The starting design was a 75-residue minibinder modelled against a thioesterase from a Poribacteria bacterium. Its third strand paired with a target strand, while its first helix rested against a neighbouring target helix. All structures and binding outcomes described here were computed, and none was measured.

Target sequence: MPKIYQHSVIVPNEAIDSNGHVNNIEYICWMIDAAIAHSDAQGWSSERYKKTGASWVVRSHHIEYIKPAFVNDEIVIYTWISSLHKIRSQRKYKFVRTHDQSILVTAKTNWVFFDLQRQRPRPVLPEISSAYEIVLESEEP

Starting binder sequence: SDDNRFFVVAALASRFSRGSNHRFEILRITAEKDEEGNWIVTIDFEVYSKRVGFWVYMKVTFKFSPPFFFFFDDN

Predicted complex (target, then binder):
């Protein structure tokens, strides 16, 4: 079975902008939090990456804002790896408010694997790629 | 429309530069409507990544579906 990771957030007051809803940039912060949590759960902490001399670098984010979120909303962030090949991976996200099951945000992050000393792309290490199950489009939540 | 672009840039600068020694450079901002009337805002920039220790290129694309677009473009 493909592995879809769940990461929950209860929207704090600090995330609310002057318009009364979650700041659009905060969702990017939560995407990164969810990605880190998933990587940690699969045995790939930032310290483990550092020891290999390599790391993922964000190449791009694509975020679609569908509905706003408000203070005290509980949001479940579903995240999964949709592709992982050679030097690249793609992660997808779906933000769902638990109270009404509204889809709030969908997003994608494209990553490039880098040799940190050479500052150049490099092939993903087999031990990293084996830590993830790829979720095919037909299996997405 | 141009004022909303300025707010988006300022919000990105604030969030991507969290920490005491942040650095970034906006290379390009574009905004256009798709055929369904959604705003597509794309920002190309470079940011110094503390995690990897060097400057990296990044592209962020935002798609605003109504009513999110309503909040974005009301001034």
């Amino acid at each position: 079975m493909p592995k879809i990771y769940q990461h929950s957030v209860i929207v704090p007051n600090e995330a609310i902008d002057s318009n009364g809803h979650v700041n659009n940039i905060e969702y990017i912060c939560w995407m990164i939090d969810a990605a880190i949590a998933h990587s940690d759960a699969q045995g790939w902490s930032s310290e483990r990456y550092k020891k290999t001399g390599a790391s993922w670098v964000v190449r791009s984010h694509h975020i679609e804002y569908i509905k706003p979120a408000f203070v005290n909303d509980e949001i479940v962030i579903y995240t999964w790896i949709s592709s992982l090949h050679k030097i690249r991976s793609q992660r997808k996200y779906k933000f769902v408010r638990t109270h009404d099951q509204s889809i709030l945000v969908t997003a994608k992050t494209n990553w490039v694997f880098f040799d940190l000393q050479r500052q150049r792309p490099r092939p993903v290490l087999p031990e990293i790629s084996s830590a993830y199950e790829i979720v095919l489009e037909s299996e997405e939540p | 429309s141009d004022d909303n672009r300025f707010f988006v840039v300022a919000a990105l600068a604030s969030r991507f530069s969290r920490g005491s020694n942040h650095r970034f450079e906006i290379l390009r901002i574009t905004a256009e409507k798709d055929e369904e009337g959604n705003w597509i805002v794309t920002i190309d920039f470079e940011v110094y990544s503390k995690r990897v220790g060097f400057w990296v290129y990044m592209k962020v694309t935002f798609k605003f579906s109504p009513p999110f677009f309503f909040f974005f473009d009301d001034n």

Binder residues K59, T61, K63 and S65 formed backbone hydrogen bonds with target R59, H61, I63 and Y65. Binder F62 lay between the target's helix and strand, and F54 covered a patch around target F114. All edits were made in the binder.

Trial 1 was A11L+V52A+F62Y. A11 had grazed target I25, V52 had packed against target V57 and L116, and F62 had contacted target I25, I28, I63 and Y65. In this variant, predicted binding was much weaker than in the running best, the starting design. No reliable pose emerged. Burying a hydroxyl at position 62 or shrinking V52 may have been costly, but the edits could not be separated.

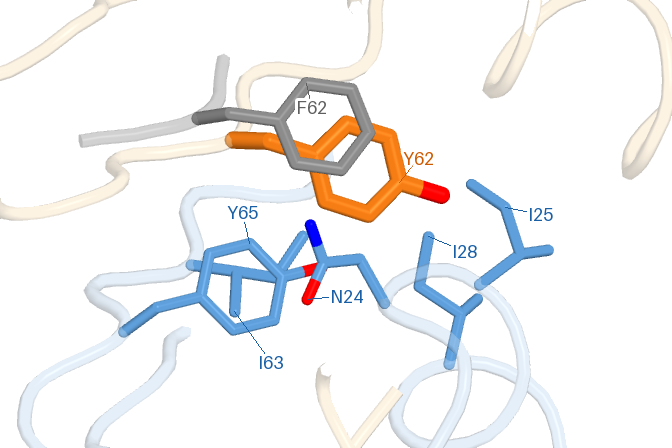
F62Y, laid onto the earlier design's pose, is shown near target I25, I28, I63 and Y65, with the old side chain gray, the new one orange and target residues blue. The close-ups each come from a single predicted structure, whose polar contacts are dashed; the discussion ignores those that don't recur across predictions.

Trial 2 was F54N+M58Y+F71T. On the binder's third strand, F54 had touched target F114, L116 and Q119, and M58 had touched target V58; loop residue F71 had no stable partner. The mutant was expected to bind far less avidly than the running best. The model again could not place the binder with confidence. Lost nonpolar packing at 54 and crowding at 58 were both plausible causes.

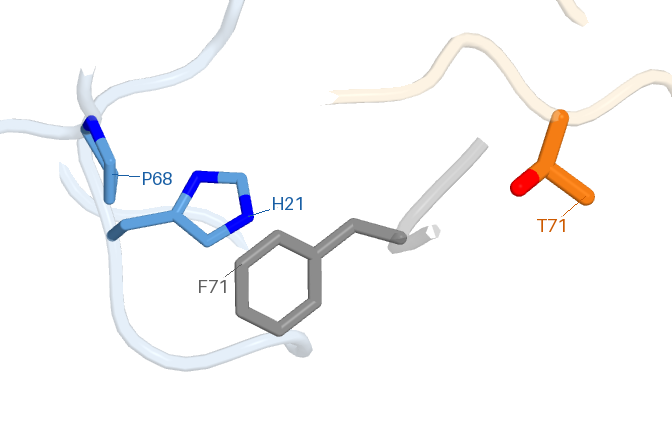
F71T, laid onto the earlier design's pose, is shown with target H21 and P68.

Trial 3 made the single edit F62W, at the residue lying among target I25, I28, I63 and Y65. The prediction put it far behind the running best, with no dependable pose. Since tryptophan is also aromatic, the result suggested a site with little room for a larger ring or its polar NH.

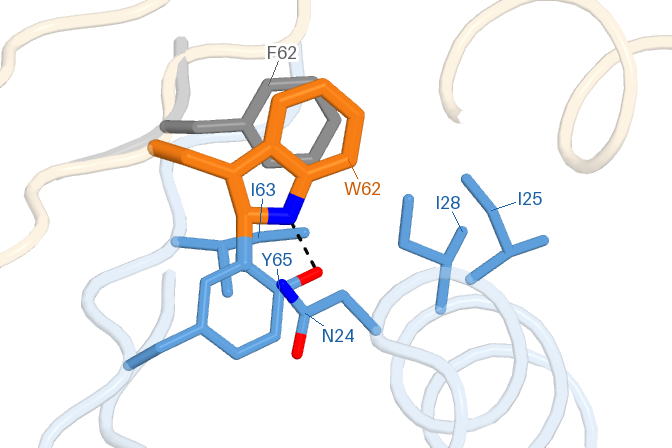
F62W is shown with target N24, I25, I28, I63 and Y65.

Trial 4 was R15Q+T61V. Helix residue R15 had packed against target I25 and formed a salt bridge with target E26. T61 had paired with the backbone of target H61 and I63 and leaned on target H62. Predicted binding improved, and the variant became the running best. Q15 hydrogen-bonded to target N24, V61 kept the threonine's contacts, and binder F16 and F70 gained contact with target I25 and P68, respectively. A neutral amide may have suited the target asparagine, and valine may have supported the strand with a less polar surface. Neither edit was tested alone.

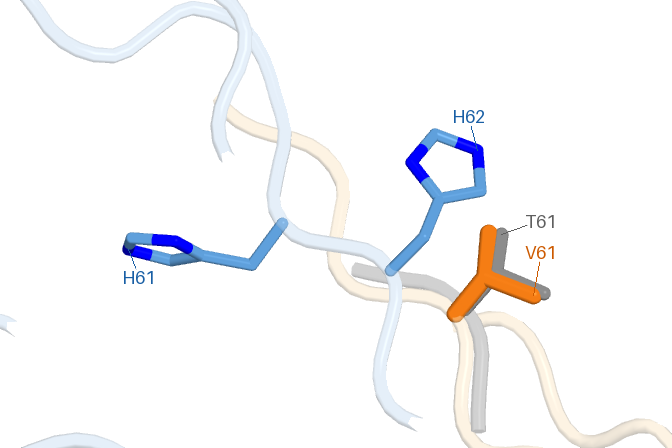
T61V is shown with target H61 and H62.

Trial 5 was F54E+F70M. F54 had covered target F114, L116 and Q119, and loop residue F70 had rested on target Y65, K67 and P68. With these edits, computed binding came out much weaker than for the running best. E54 only brushed target Q119, and M70 only brushed target N19. Binder V52 picked up contacts with target F114 and Q119, but these apparently could not replace the packing of two aromatic rings.

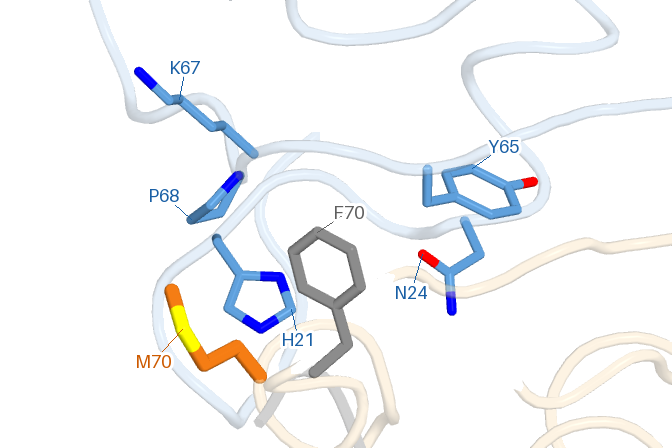
F70M is shown with target H21, N24, Y65, K67 and P68.

Trial 6 combined F54L+V61I+F62L along the third strand, where F54 had met the patch at target F114, V61 had leaned on target H62, and F62 had bridged the target's helix and strand. The variant was predicted to be looser than the running best. I61 preserved the valine's contacts, but L54 touched only target Q119, and L62 kept target I63 and Y65 while losing I25 and I28. Leucine probably lacked the reach of phenylalanine, so hydrophobicity alone seemed insufficient.

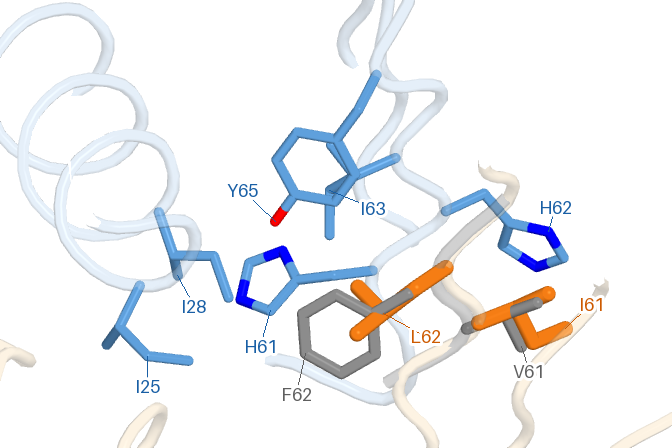
V61I and F62L are shown with target I25, I28, H61, H62, I63 and Y65.

Trial 7 made two loop edits, R51K+F71V. R51 had hydrogen-bonded to target S55, and F71 had grazed target N24. Modelled binding was weaker than in the running best. K51 bonded to the backbone of target W56, and V71 settled against target N19 and H21. However, binder Q15, F16 and F70 lost contacts with target N24, I25 and P68, respectively, and binder D73 approached the like-charged target D17. These indirect changes may have outweighed the gains.

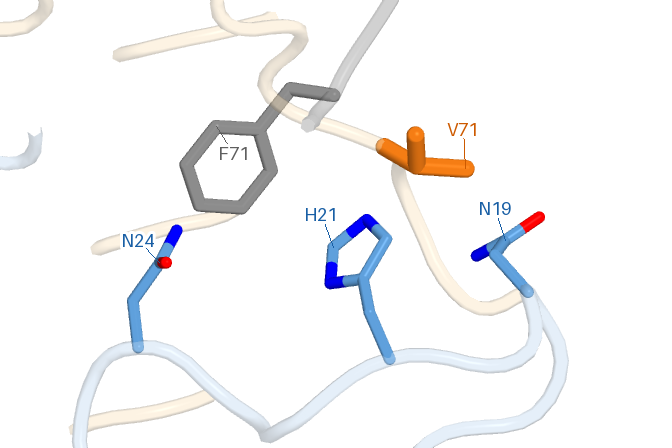
F71V is shown with target N19, H21 and N24.

Trial 8 tested R51D alone, replacing the hydrogen-bond partner of target S55. The mutant was expected to bind less avidly than the running best. D51 made only glancing contact with target K50, S55 and L116. The short acidic side chain probably could not reproduce arginine's reach or its ability to donate hydrogen bonds.

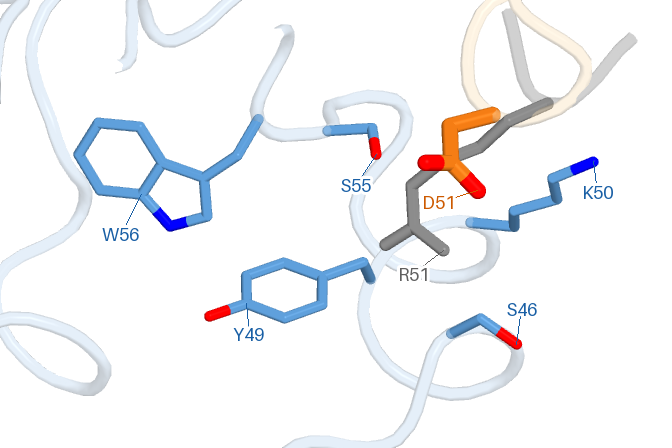
R51D is shown with target S46, Y49, K50, S55 and W56.

Trial 9 was Y57Q+K63M+S65M. Y57 had packed against target R59. K63 had paired with target I63 and Y65 and touched target E64, while S65 had hydrogen-bonded to target E64 and the backbone of target Y65. The prediction placed the variant far behind the running best. Q57 only skimmed target V58 and R59, and M63 kept the pairing without the positive charge. M65 touched target I66 but lost both of the serine's bonds. Weakened polar anchoring at this end of the strand was a likely contributor.

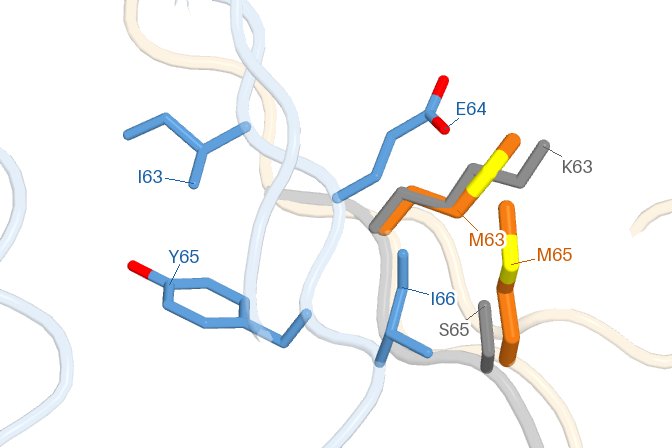
K63M and S65M are shown with target I63, E64, Y65 and I66.

Trial 10 was V60N+V61Y+F70Y. V60 and V61 had packed against target H61 and H62, respectively, and F70 against target Y65, K67 and P68. Predicted binding worsened. N60 added a hydrogen bond to the backbone of target H61 and Y61 kept the valine's contacts, but Y70 found no lasting partner. Binder K59 also lost its pairing with target H61, and F62 lost target I25. Asparagine favors strands less than valine does and may have disturbed the pairing, although the loop edit could also have contributed.

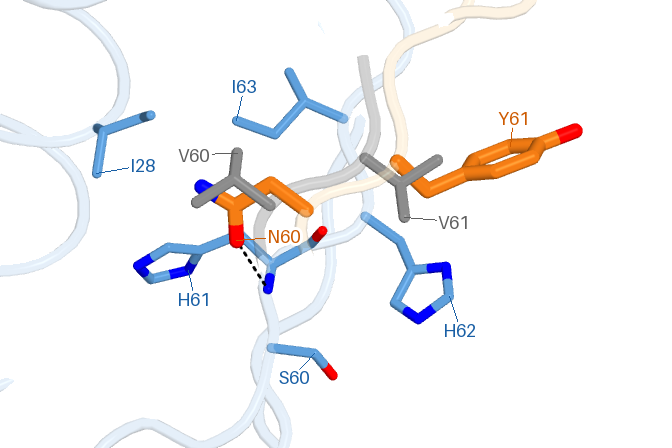
V61Y and V60N are shown with target I28, S60, H61, H62 and I63.

Trial 11 was Q15E+F70A. Q15 had hydrogen-bonded to target N24, and F70 had lain on target Y65, K67 and P68. Computed binding came out weaker than for the running best. E15 contacted target N23, N24 and I25 and bonded to the N24 backbone, but sat near the negative charge of target D17. A70 made no persistent contact, and binder F68 took over its partners. Charge repulsion and the missing ring were both possible causes.

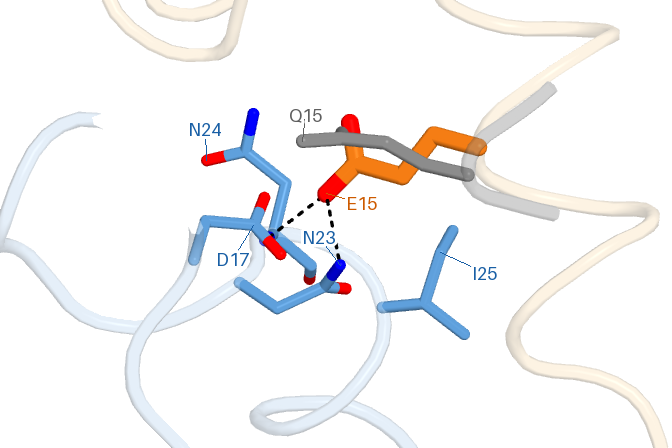
Q15E is shown with target D17, N23, N24 and I25.

Trial 12 was Y57K+V60W+F70D. Y57 had touched target R59, V60 had touched target H61, and F70 had covered target Y65, K67 and P68. The variant was predicted to be much looser than the running best. W60 reached target I28 and V58 as well as H61, but the pose shifted, K57 and D70 had no stable partners, and binder Q15 lost its bond to target N24. The tryptophan may have displaced the binder while the two charged residues gave up useful packing.

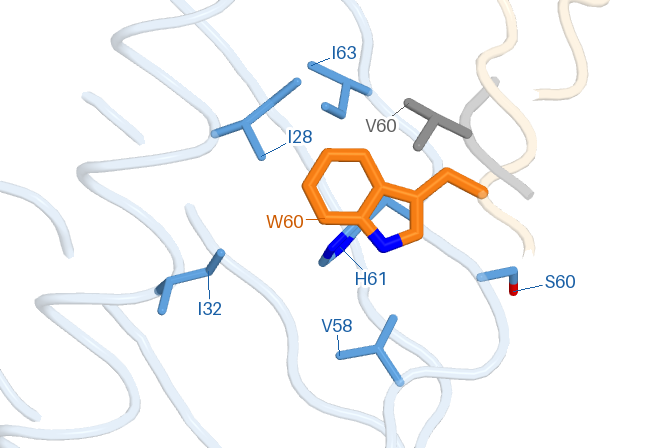
V60W is shown with target I28, I32, V58, S60, H61 and I63.

Trial 13 was R18K+G19Y+S49D, with two edits on the binder's first helix and one on its second strand. None of the old residues had held a consistent target contact. Predicted binding was stronger than in the running best, and all three edits were carried forward. Y19 packed against target N23, I25 and C29 and hydrogen-bonded to target E26 and its backbone. K18 bonded to the backbone of target E14, while D49 only grazed target V57. Binder Q15 gained backbone-mediated bonds to target N23 and N24, and R51 lost its bond to target S55. The helix probably benefited from covering unused surface, although no edit was isolated.

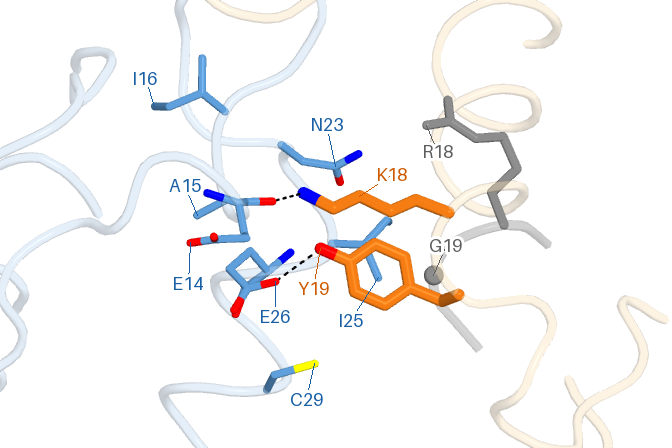
G19Y and R18K are shown with target E14, A15, I16, N23, I25, E26 and C29.

Trial 14 was R51D+Y57L. By this stage R51 only brushed target I36, S46, Y49 and S55, and Y57 only brushed target V58 and R59. The mutant was expected to bind less avidly than the running best. D51 grazed target L116 and L57 made a backbone hydrogen bond to target R59, while binder Q15 lost its bond to target N23 and F71 lost target I66. The local contacts did not explain the decline, though it agreed with the result for R51D alone.

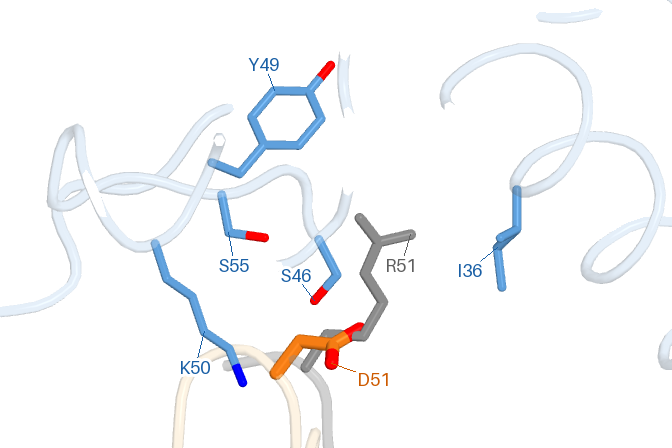
R51D is shown with target I36, S46, Y49, K50 and S55.

Trial 15 made the single edit K59E, at a strand residue paired through its backbone with target R59 and H61. The prediction put it ahead of the running best, and it was kept. E59 retained that pairing. Binder S65 gained a hydrogen bond to the backbone of target Y65, while Q15 lost one to the backbone of target N24 and K63 lost a salt bridge with target E64. Swapping a positive charge for a negative one near target R59 may have helped, although no new salt bridge appeared.

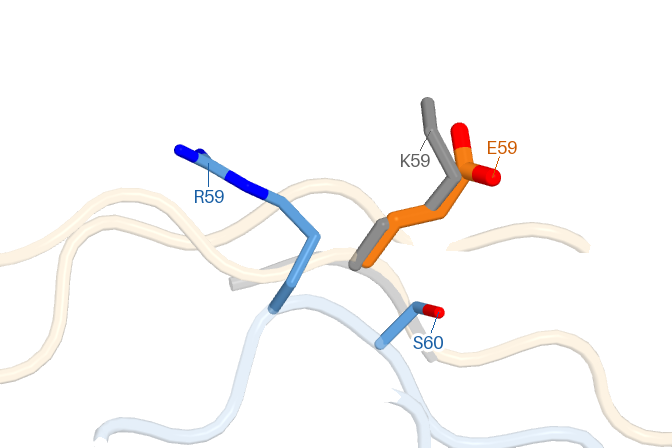
K59E is shown with target R59 and S60.

Trial 16 tested F68Y, at a loop residue that had no regular target contact in the running best. Predicted binding worsened. Y68 also found no partner, but binder F62 lost target I63, and F71 lost target N24 and Y65. The added hydroxyl may have acted indirectly, by altering the loop's conformation.

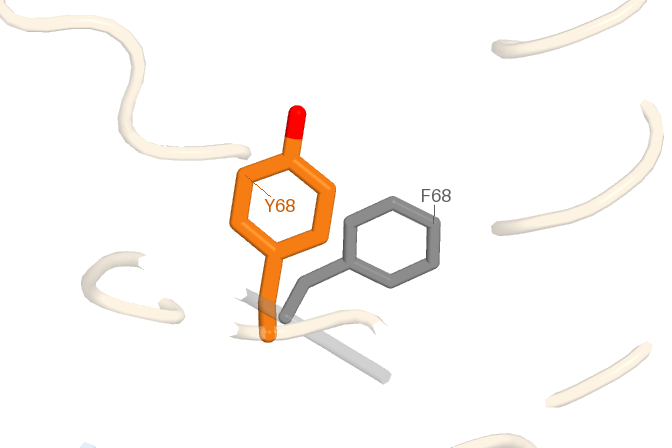
F68Y is shown, with no target residue close enough to be drawn.

The best design overall came from trial 15 and carried R15Q+R18K+G19Y+S49D+K59E+T61V. Its predicted binding was far better than that of the starting design, and its interface was modelled with confidence.

Final binder sequence: SDDNRFFVVAALASQFSKYSNHRFEILRITAEKDEEGNWIVTIDFEVYDKRVGFWVYMEVVFKFSPPFFFFFDDN

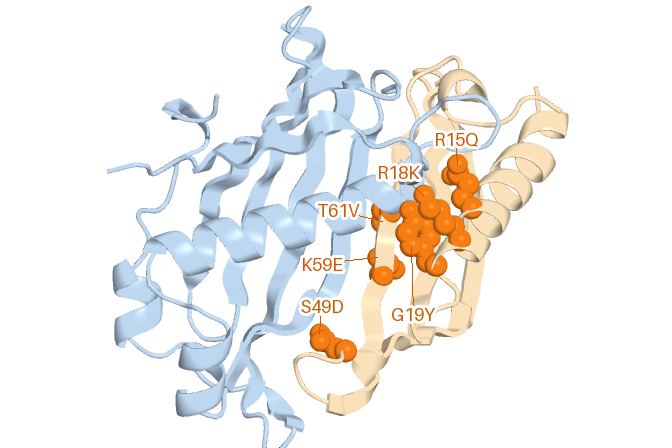
The whole final complex is shown with the target pale blue, the binder pale orange and the side chains that differ from the start as orange spheres.

Overall, the predictions favored a binder strand paired with target R59, H61, I63 and Y65. Along it, they favored valines at binder positions 60 and 61, glutamate over lysine at 59, and retention of K63 and S65 near target E64. Phenylalanine was preferred at binder 62, among target I25, I28, I63 and Y65, and at 54, against target F114 and L116. On the binder's helix, the favored combination was a neutral amide at 15 beside target N24, lysine at 18 near the backbone of target E14, and tyrosine at 19 against target I25, E26 and C29. Keeping R51, Y57 and the loop phenylalanines at 68, 70 and 71 was also favored.

The clearest edits to avoid, each predicted to weaken binding on its own, were tryptophan at binder 62, aspartate at 51 and tyrosine at 68. Evidence from combined edits also argued, less firmly, against smaller or polar residues at 54, asparagine or tryptophan at 60, and an acidic side chain near target D17.